A binder for this site on a HIT domain-containing protein from Alphaproteobacteria faces a mixed chemical problem. Acidic side chains lie among small hydrophobic patches, and covering the patches risks taking water away from the charges without giving them new partners.

Target sequence: MDRRLLDVSYPVVELETAVVRLWRDFTHPGRALLIPLAEVREIHDLEAEDYFLLMAELRRLSRVLARLYQADKMNLACFGNQVPWLHWHVIPRRRDDAQWPLSVWEELPDPSPVDDEVLAEHAERLHWALLDDDGEMS

Starting nanobody (VHH): EVQLVESGGGLVQPGGSLRLSCVGSGRSLSDFLLGWYRQAPGQEPEFLARILRRGRIYYADSVKGRFTISRDLAKSTVYLQMDYLKPEDTAVYYCNAFNVIEDYEAWGQGTQVTVSS

This is the structural model for those sequences.
């Protein structure tokens, strides 16, 4: 798995088709990466079954983050120009955040990193919330 | 934490088969995503196959239908069966073990596969 994704994030949980990691900079608290375990370049490189399972997990992550971080809007982005392996940014947005209504890639603010103790607390909350959401559907 | 040792590489003719083995020690392989990569000289490493902890398997398009990953957790071994080998399969093949939550990754030293007529 590409170090450029791992170095900027903190581990949360391994899902069926992907791993969830928290972005270490808290300019937008709850910003997460969803990284498919299939290690493909493009969404169309996924087999159909893997695609549907991955999208279900993306939807669940978005719903859980929106609830946990009281999002006014969720931003989902999948680029790959620097790190070419398929991954999503899943970003809770609030109307009072530093960059509203711009994307997080525009007019970058000063960094707001947090220490590992804060990351671990948020990661534990997100991990349990993802398990509870999955258990409610089975 | 875990040490990985590949074996089974060698010289083979086009259309031939090889089976690679990767033996793990120090820790149970059941804790890891297990995979195979290869690297030819002057190229970036290429992902080939992965077994998830719960047994789901992924293949790269370049090897799908020709290569088969498997594991025997009781023997602490991961296998790569390679069939219908082509000259472009010539590379060093690496076994990989990754624990997502611990951010821990281990690599074998590699085994050379050469496909030549």
């Amino acid at each position: 798995m590409d170090r450029r994704l791992l170095d900027v994030s903190y581990p949360v949980v391994e899902l069926e088709t992907a791993v969830v990691r928290l972005w270490r900079d808290f300019t937008h608290p709850g910003r997460a990466l969803l990284i498919p375990l299939a290690e493909v370049r493009e969404i169309h490189d996924l087999e159909a079954e893997d695609y549907f399972l991955l999208m279900a997990e993306l939807r669940r992550l978005s719903r859980v983050l929106a609830r946990l971080y009281q999002a006014d809007k969720m931003n989902l982005a999948c680029f790959g120009n620097q790190v070419p392996w398929l991954h999503w940014h899943v970003i809770p947005r609030r109307r009072d955040d530093a960059q509203w209504p711009l994307s997080v890639w525009e007019e970058l603010p000063d960094p707001s990193p947090v220490d590992d103790e804060v990351l671990a607390e948020h990661a534990e909350r997100l991990h349990w919330a993802l398990l509870d959401d999955d258990g409610e559907m089975s | 934490e875990v040490q990985l040792v590949e074996s089974g590489g060698g010289l083979v003719q086009p259309g031939g088969s090889l089976r690679l083995s990767c033996v793990g020690s120090g820790r149970s392989l059941s804790d890891f995503l297990l995979g195979w990569y290869r690297q030819a000289p002057g190229q970036e490493p290429e992902f080939l196959a992965r077994i998830l902890r719960r047994g789901r398997i992924y293949y790269a398009d370049s090897v799908k239908g020709r290569f088969t990953i498997s594991r025997d957790l009781a023997k602490s071994t991961v296998y790569l069966q390679m069939d219908y080998l082509k000259p472009e399969d010539t590379a060093v093949y690496y076994c990989n073990a990754f624990n997502v939550i611990e951010d821990y990754e281990a690599w074998g030293q590699g085994t050379q596969v050469t496909v030549s007529s």

All structures and binding effects here are computed, not measured. Residues are numbered sequentially along each chain, without an antibody numbering scheme. Each mutant is made from, and compared with, the best design so far, called the working design.

## Mutant 1: position 56

What happens to binding with Arg56→Lys in the nanobody's CDR2?

Result: Predicted binding increases. Both residues form a salt bridge to Asp50 on a target helix, while elsewhere nanobody Ile101 loosens its contact with target Val13. These contacts do not explain the gain. Lys56 joins the working design.

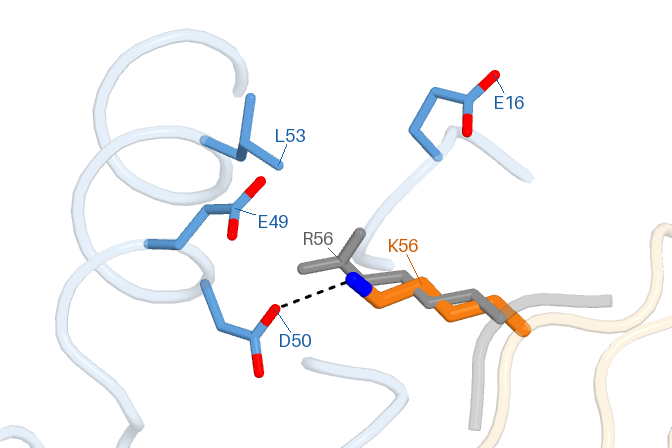
Arg56→Lys near target Glu16 and Asp50, with the old side chain gray, the new one orange and target residues blue. Each close-up shows one of several predicted models, with close polar atoms joined by dashes; the discussion ignores those that don't recur across predictions.

## Mutant 2: positions 52 and 103

What follows from Leu52→Thr in CDR2 with Asp103→Glu in CDR3?

Result: Decline, as modelled. Thr52 still rests against target Leu37, and Glu103 keeps the contacts with target Pro11 and Arg21. Other packing shifts, with nanobody Phe98 leaving target Leu6. The longer acid may reposition CDR3, but neither edit is isolated. Both are dropped.

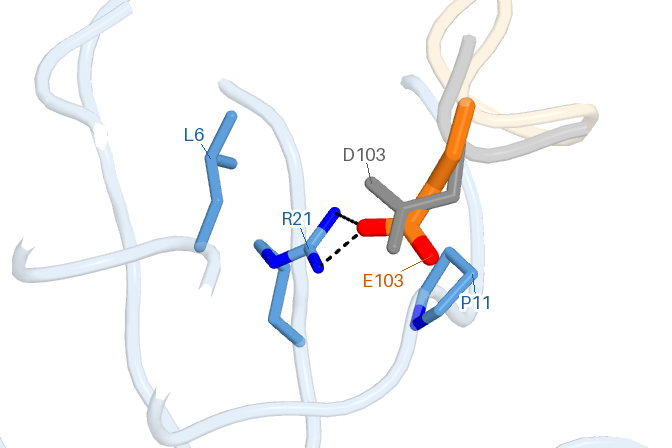
Asp103→Glu beside target Leu6, Pro11 and Arg21.

## Mutant 3: position 101

Is Ile101→Met in CDR3 predicted to strengthen binding?

Result: Yes, binding appears stronger. Isoleucine only grazes the target strand from Pro11 to Val13, whereas methionine settles against Val12 and Val13. Its longer, unbranched side chain probably reaches this hydrophobic patch more easily. Met101 is kept.

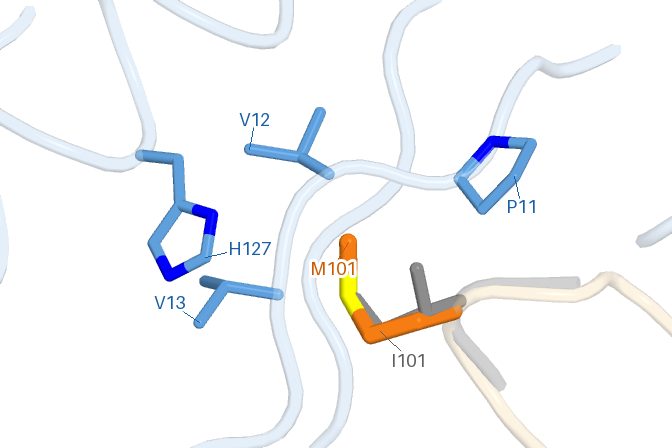
Ile101→Met beside target Pro11, Val12, Val13 and His127.

## Mutant 4: positions 52 and 56

Does combining Leu52→Thr and Lys56→Arg in CDR2 hurt binding?

Result: No, it is predicted to help. Thr52 maintains contact with target Leu37, which nanobody Leu33 now touches too. Where lysine pairs only with target Asp50, the restored arginine also reaches Glu16, as its broad charged group allows. Nanobody Arg53 loses its salt bridge to target Glu14. Since lysine is favored in mutant 1, the preference at 56 may depend on its neighbors. Both edits carry forward.

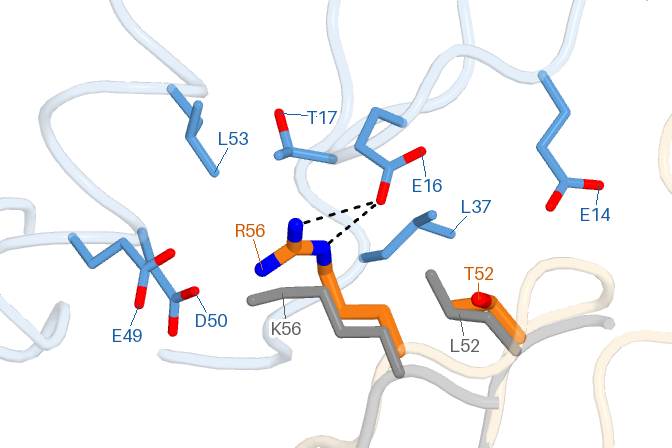
Lys56→Arg and Leu52→Thr near target Glu16, Leu37 and Asp50.

## Mutant 5: positions 33 and 101

How does binding respond to Leu33→His in CDR1 with Met101→Lys in CDR3?

Result: Predicted binding falls sharply. In the working design, Leu33 touches target Glu14 and Leu37, and Met101 touches Val12, Val13 and His127. The mutant cannot be placed reliably, so its contacts are unknown. A charge on the valine patch could be costly, as could a rigid ring at 33. Neither edit stays.

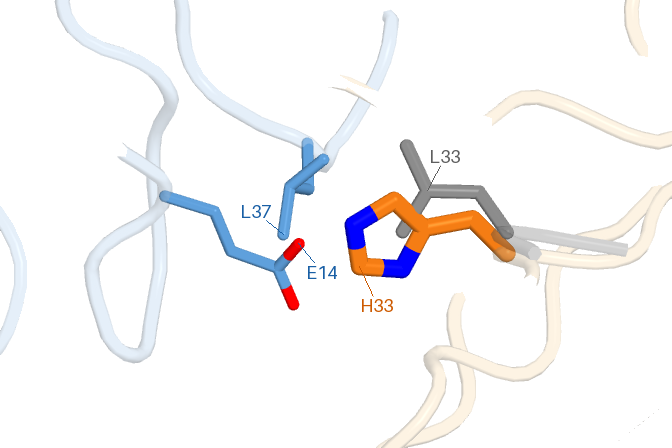
Leu33→His near target Glu14 and Leu37.

## Mutant 6: positions 50 and 52

What is the consequence of Arg50→His and Thr52→Ile in CDR2?

Result: A large predicted decline. Nanobody Arg50 hydrogen-bonds to the backbone of target Leu37 and forms a salt bridge with Glu39. Histidine, shorter and mostly neutral, does neither, while Ile52 retains the contact with Leu37. Losing arginine's grip on this loop is the likelier cause, though the edits come together. Both are discarded.

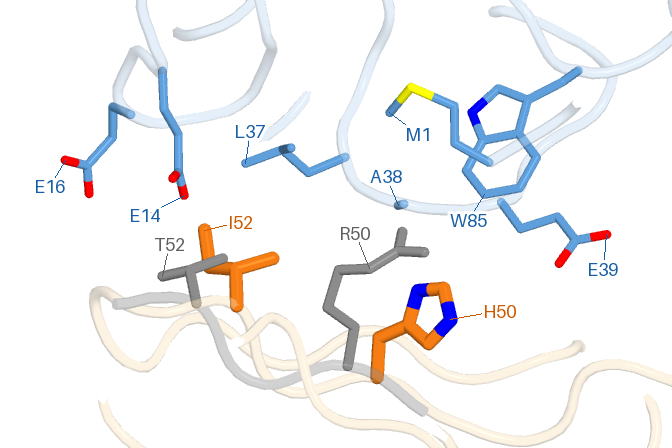
Arg50→His and Thr52→Ile beside target Leu37, Ala38 and Glu39.

## Mutant 7: positions 33 and 54

Should Leu33→Asn in CDR1 with Arg54→Leu in CDR2 bind more strongly?

Result: Yes, according to the prediction. Asn33 replaces leucine's packing on target Glu14 and Leu37 with a hydrogen bond to Glu14, a suitable pairing of amide and acid. Leu54 gives up the salt bridge to target Glu16 and makes little contact, but nanobody Arg56 still serves that acid. Nanobody Arg53 also regains Glu14. Better polar pairing there may explain the gain, though credit belongs to the pair. Both enter the working design.

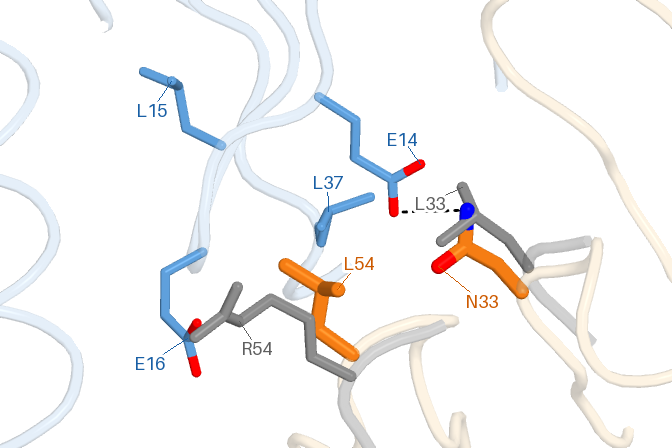
Leu33→Asn and Arg54→Leu near target Glu14, Leu15, Glu16 and Leu37.

## Mutant 8: position 28

Does Ser28→Thr in CDR1 harm binding?

Result: No, it is essentially neutral in the prediction. Neither side chain touches the target consistently, so the extra methyl group probably has nothing to act on. Ser28 remains.

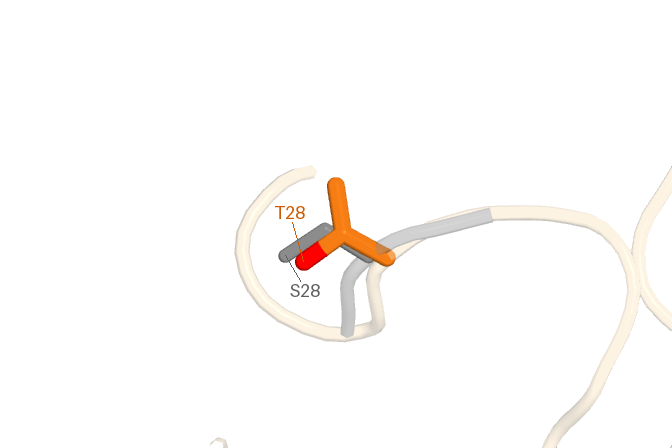
Ser28→Thr, with no target residue close enough to show.

## Mutant 9: positions 53 and 98

What do Arg53→Tyr in CDR2 and Phe98→Tyr in CDR3 do to binding?

Result: Computed binding decreases greatly. Tyr53 lies against target Glu14 but cannot replace the salt bridge. Position 98 trades packing on target Met1 for a hydrogen bond to Arg21, and nanobody Met101 slips off target Val13. Either the lost charge or a shifted CDR3 could be responsible. The working design is unchanged.

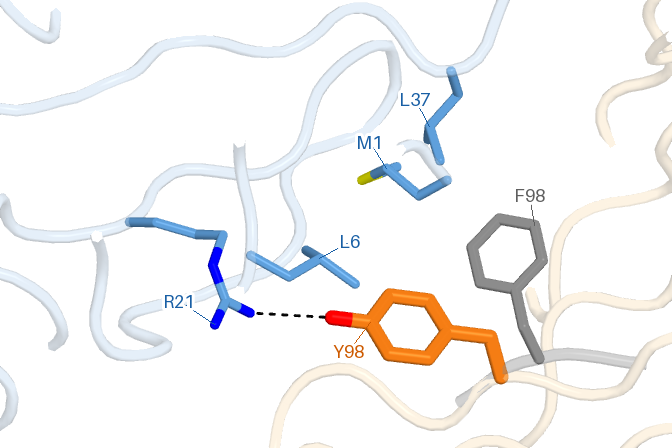
Phe98→Tyr among target Met1, Leu6, Arg21 and Leu37.

## Mutant 10: position 58

How would you sum up the effect of Tyr58→Phe in CDR2?

Result: A steep predicted decline. Phenylalanine keeps tyrosine's contacts with target Leu37, Ala38 and Asp50 and adds Thr17, so lost packing is no explanation. Only the hydroxyl is removed. It may suit the polar surroundings of Asp50, although no hydrogen bond from it is evident. Tyr58 stays.

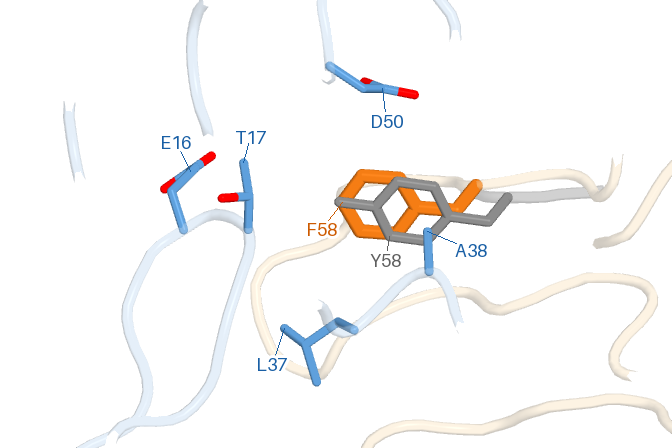
Tyr58→Phe beside target Thr17, Leu37, Ala38 and Asp50.

## Mutant 11: positions 56 and 98

Is Arg56→Lys in CDR2 with Phe98→Tyr in CDR3 expected to improve binding?

Result: No, predicted binding is much weaker. Lys56 holds target Asp50 but lets go of Glu16, which now has no salt bridge from position 54 either. Tyr98 keeps target Met1, adds Leu6 and hydrogen-bonds to Arg21. Both Tyr98 mutants fare badly despite that bond, but each carries a second edit, so the blame is uncertain. Neither edit is adopted.

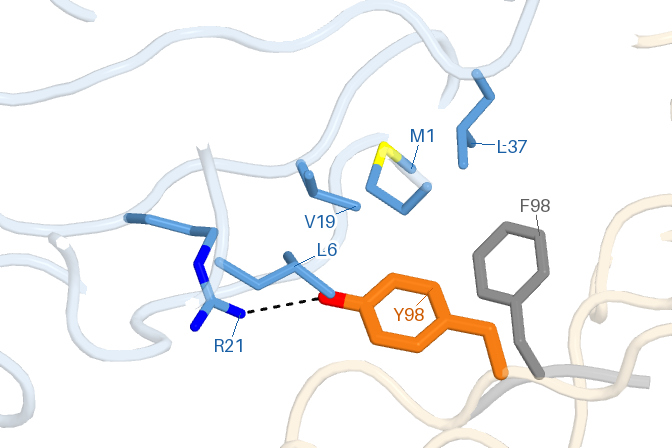
Phe98→Tyr near target Met1, Leu6, Val19 and Arg21.

## Mutant 12: positions 28 and 31

Does binding suffer from Ser28→Thr and Asp31→Glu in CDR1?

Result: No, modelled binding is about the same. Both edits preserve the side chain's character, and neither position has a lasting target contact before or after. The working design keeps Ser28 and Asp31.

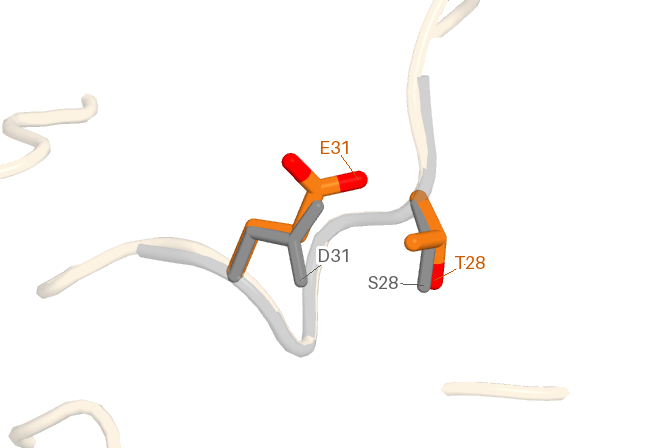
Ser28→Thr and Asp31→Glu, with no target residue near enough to draw.

## Mutant 13: positions 58 and 101

Where does binding go with Tyr58→Trp in CDR2 and Met101→Asn in CDR3?

Result: It is predicted to drop a long way. Trp58 preserves the packing on target Leu37, Ala38 and Asp50 and adds a hydrogen bond to Asp50. Short, polar Asn101 largely abandons the Pro11 to Val13 patch that methionine covers. That loss is a plausible cause, though the larger ring may also cost something. Both are set aside.

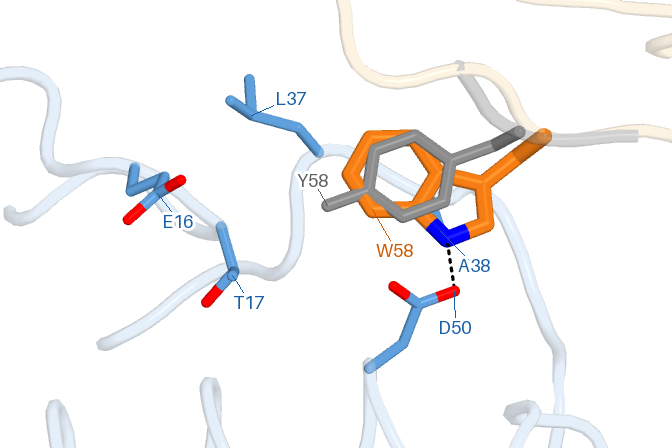
Tyr58→Trp beside target Leu37, Ala38 and Asp50.

## Mutant 14: positions 33 and 54

What is the verdict on Asn33→Thr in CDR1 with Leu54→Ile in CDR2?

Result: A large decline in predicted binding. Thr33 still hydrogen-bonds to target Glu14, Ile54 moves into closer contact with Glu16, and nanobody Tyr37 loses packing on target Glu39. These small changes do not account for the size of the drop. Both new side chains branch next to the backbone, which might disturb the loops. Asn33 and Leu54 remain.

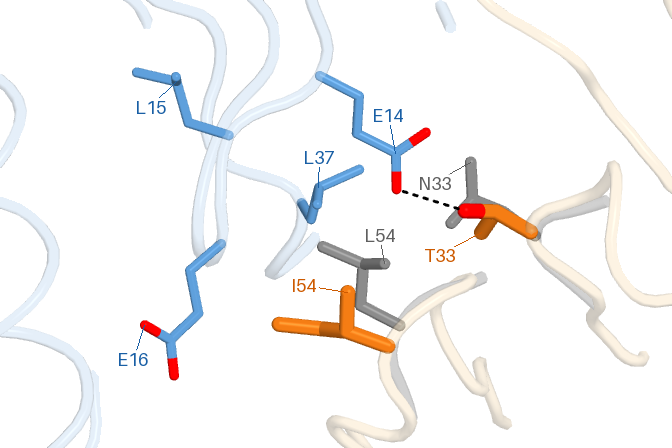
Asn33→Thr and Leu54→Ile near target Glu14, Leu15 and Glu16.

## Mutant 15: position 103

Does Asp103→Ile in CDR3 give stronger predicted binding?

Result: No, binding appears far weaker. Aspartate forms a salt bridge with Arg21 on a target strand, whereas isoleucine finds no stable contact. A new hydrogen bond from the backbone of nanobody Val100 to Arg21 apparently cannot compensate. This single edit suggests that the charge pair matters. Asp103 stays.

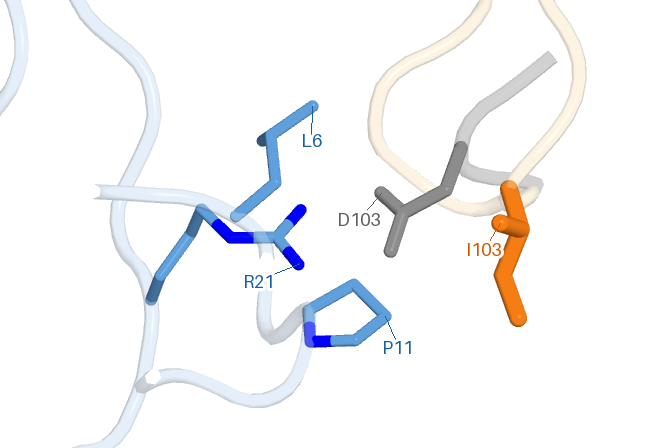
Asp103→Ile near target Leu6, Pro11 and Arg21.

## Mutant 16: positions 98 and 101

Do Phe98→Asp and Met101→Trp in CDR3 hurt binding?

Result: Yes, predicted binding suffers. Asp98 scarcely reaches target Met1, where phenylalanine packs. Trp101 keeps target Val12 and Val13 but exchanges Pro11 for His127. Reduced hydrophobic contact at 98 may contribute, as may the bulk at 101. Neither edit is kept.

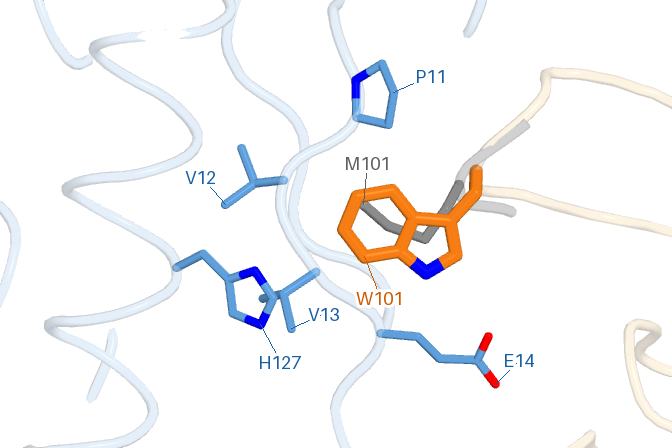
Met101→Trp beside target Pro11, Val12, Val13 and His127.

## What this target wants

The best design overall is mutant 7, with a confidently modelled interface and much stronger predicted binding than the start. It carries Leu33→Asn, Leu52→Thr, Arg54→Leu and Ile101→Met, with arginine back at 56.

Final nanobody: EVQLVESGGGLVQPGGSLRLSCVGSGRSLSDFNLGWYRQAPGQEPEFLARITRLGRIYYADSVKGRFTISRDLAKSTVYLQMDYLKPEDTAVYYCNAFNVMEDYEAWGQGTQVTVSS

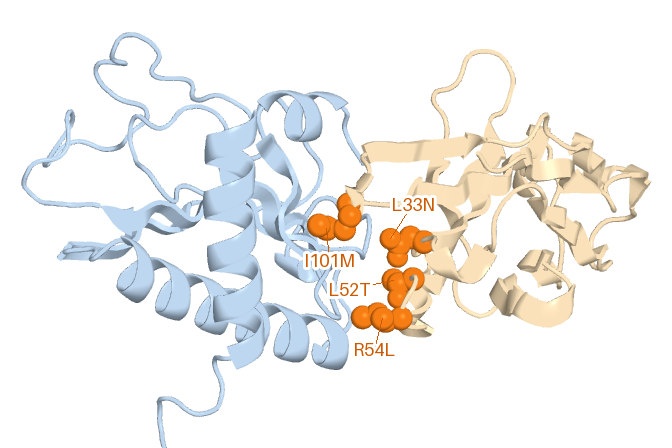
The whole final complex, with the target pale blue, the nanobody pale orange and side chains that differ from the start as orange spheres.

The predictions favor well-placed partners for the target's charges. Nanobody Arg50 holds target Glu39 and the Leu37 backbone, Asn33 and Arg53 share Glu14, Arg56 spans Glu16 and Asp50, and Asp103 pairs with Arg21. In the framework, which no edit tests, Tyr37 and Phe47 meet target Glu39, and Lys64 pairs with Glu47. Positive charge is not needed everywhere, as nanobody Leu54 shows.

For packing, the predictions favor flexible, hydrophobic Met101 on target Pro11 to Val13, Phe98 on Met1, and Thr52 and Tyr58 against Leu37. Conservative edits at nanobody positions 28 and 31 make little difference.

The clearest things to avoid are removing the Tyr58 hydroxyl and replacing Asp103 with a hydrophobic residue. With less certainty, because the edits come in pairs, the predictions also disfavor losing Arg50 or Arg53, polar residues at 101, tyrosine or aspartate at 98, and Thr33 combined with Ile54.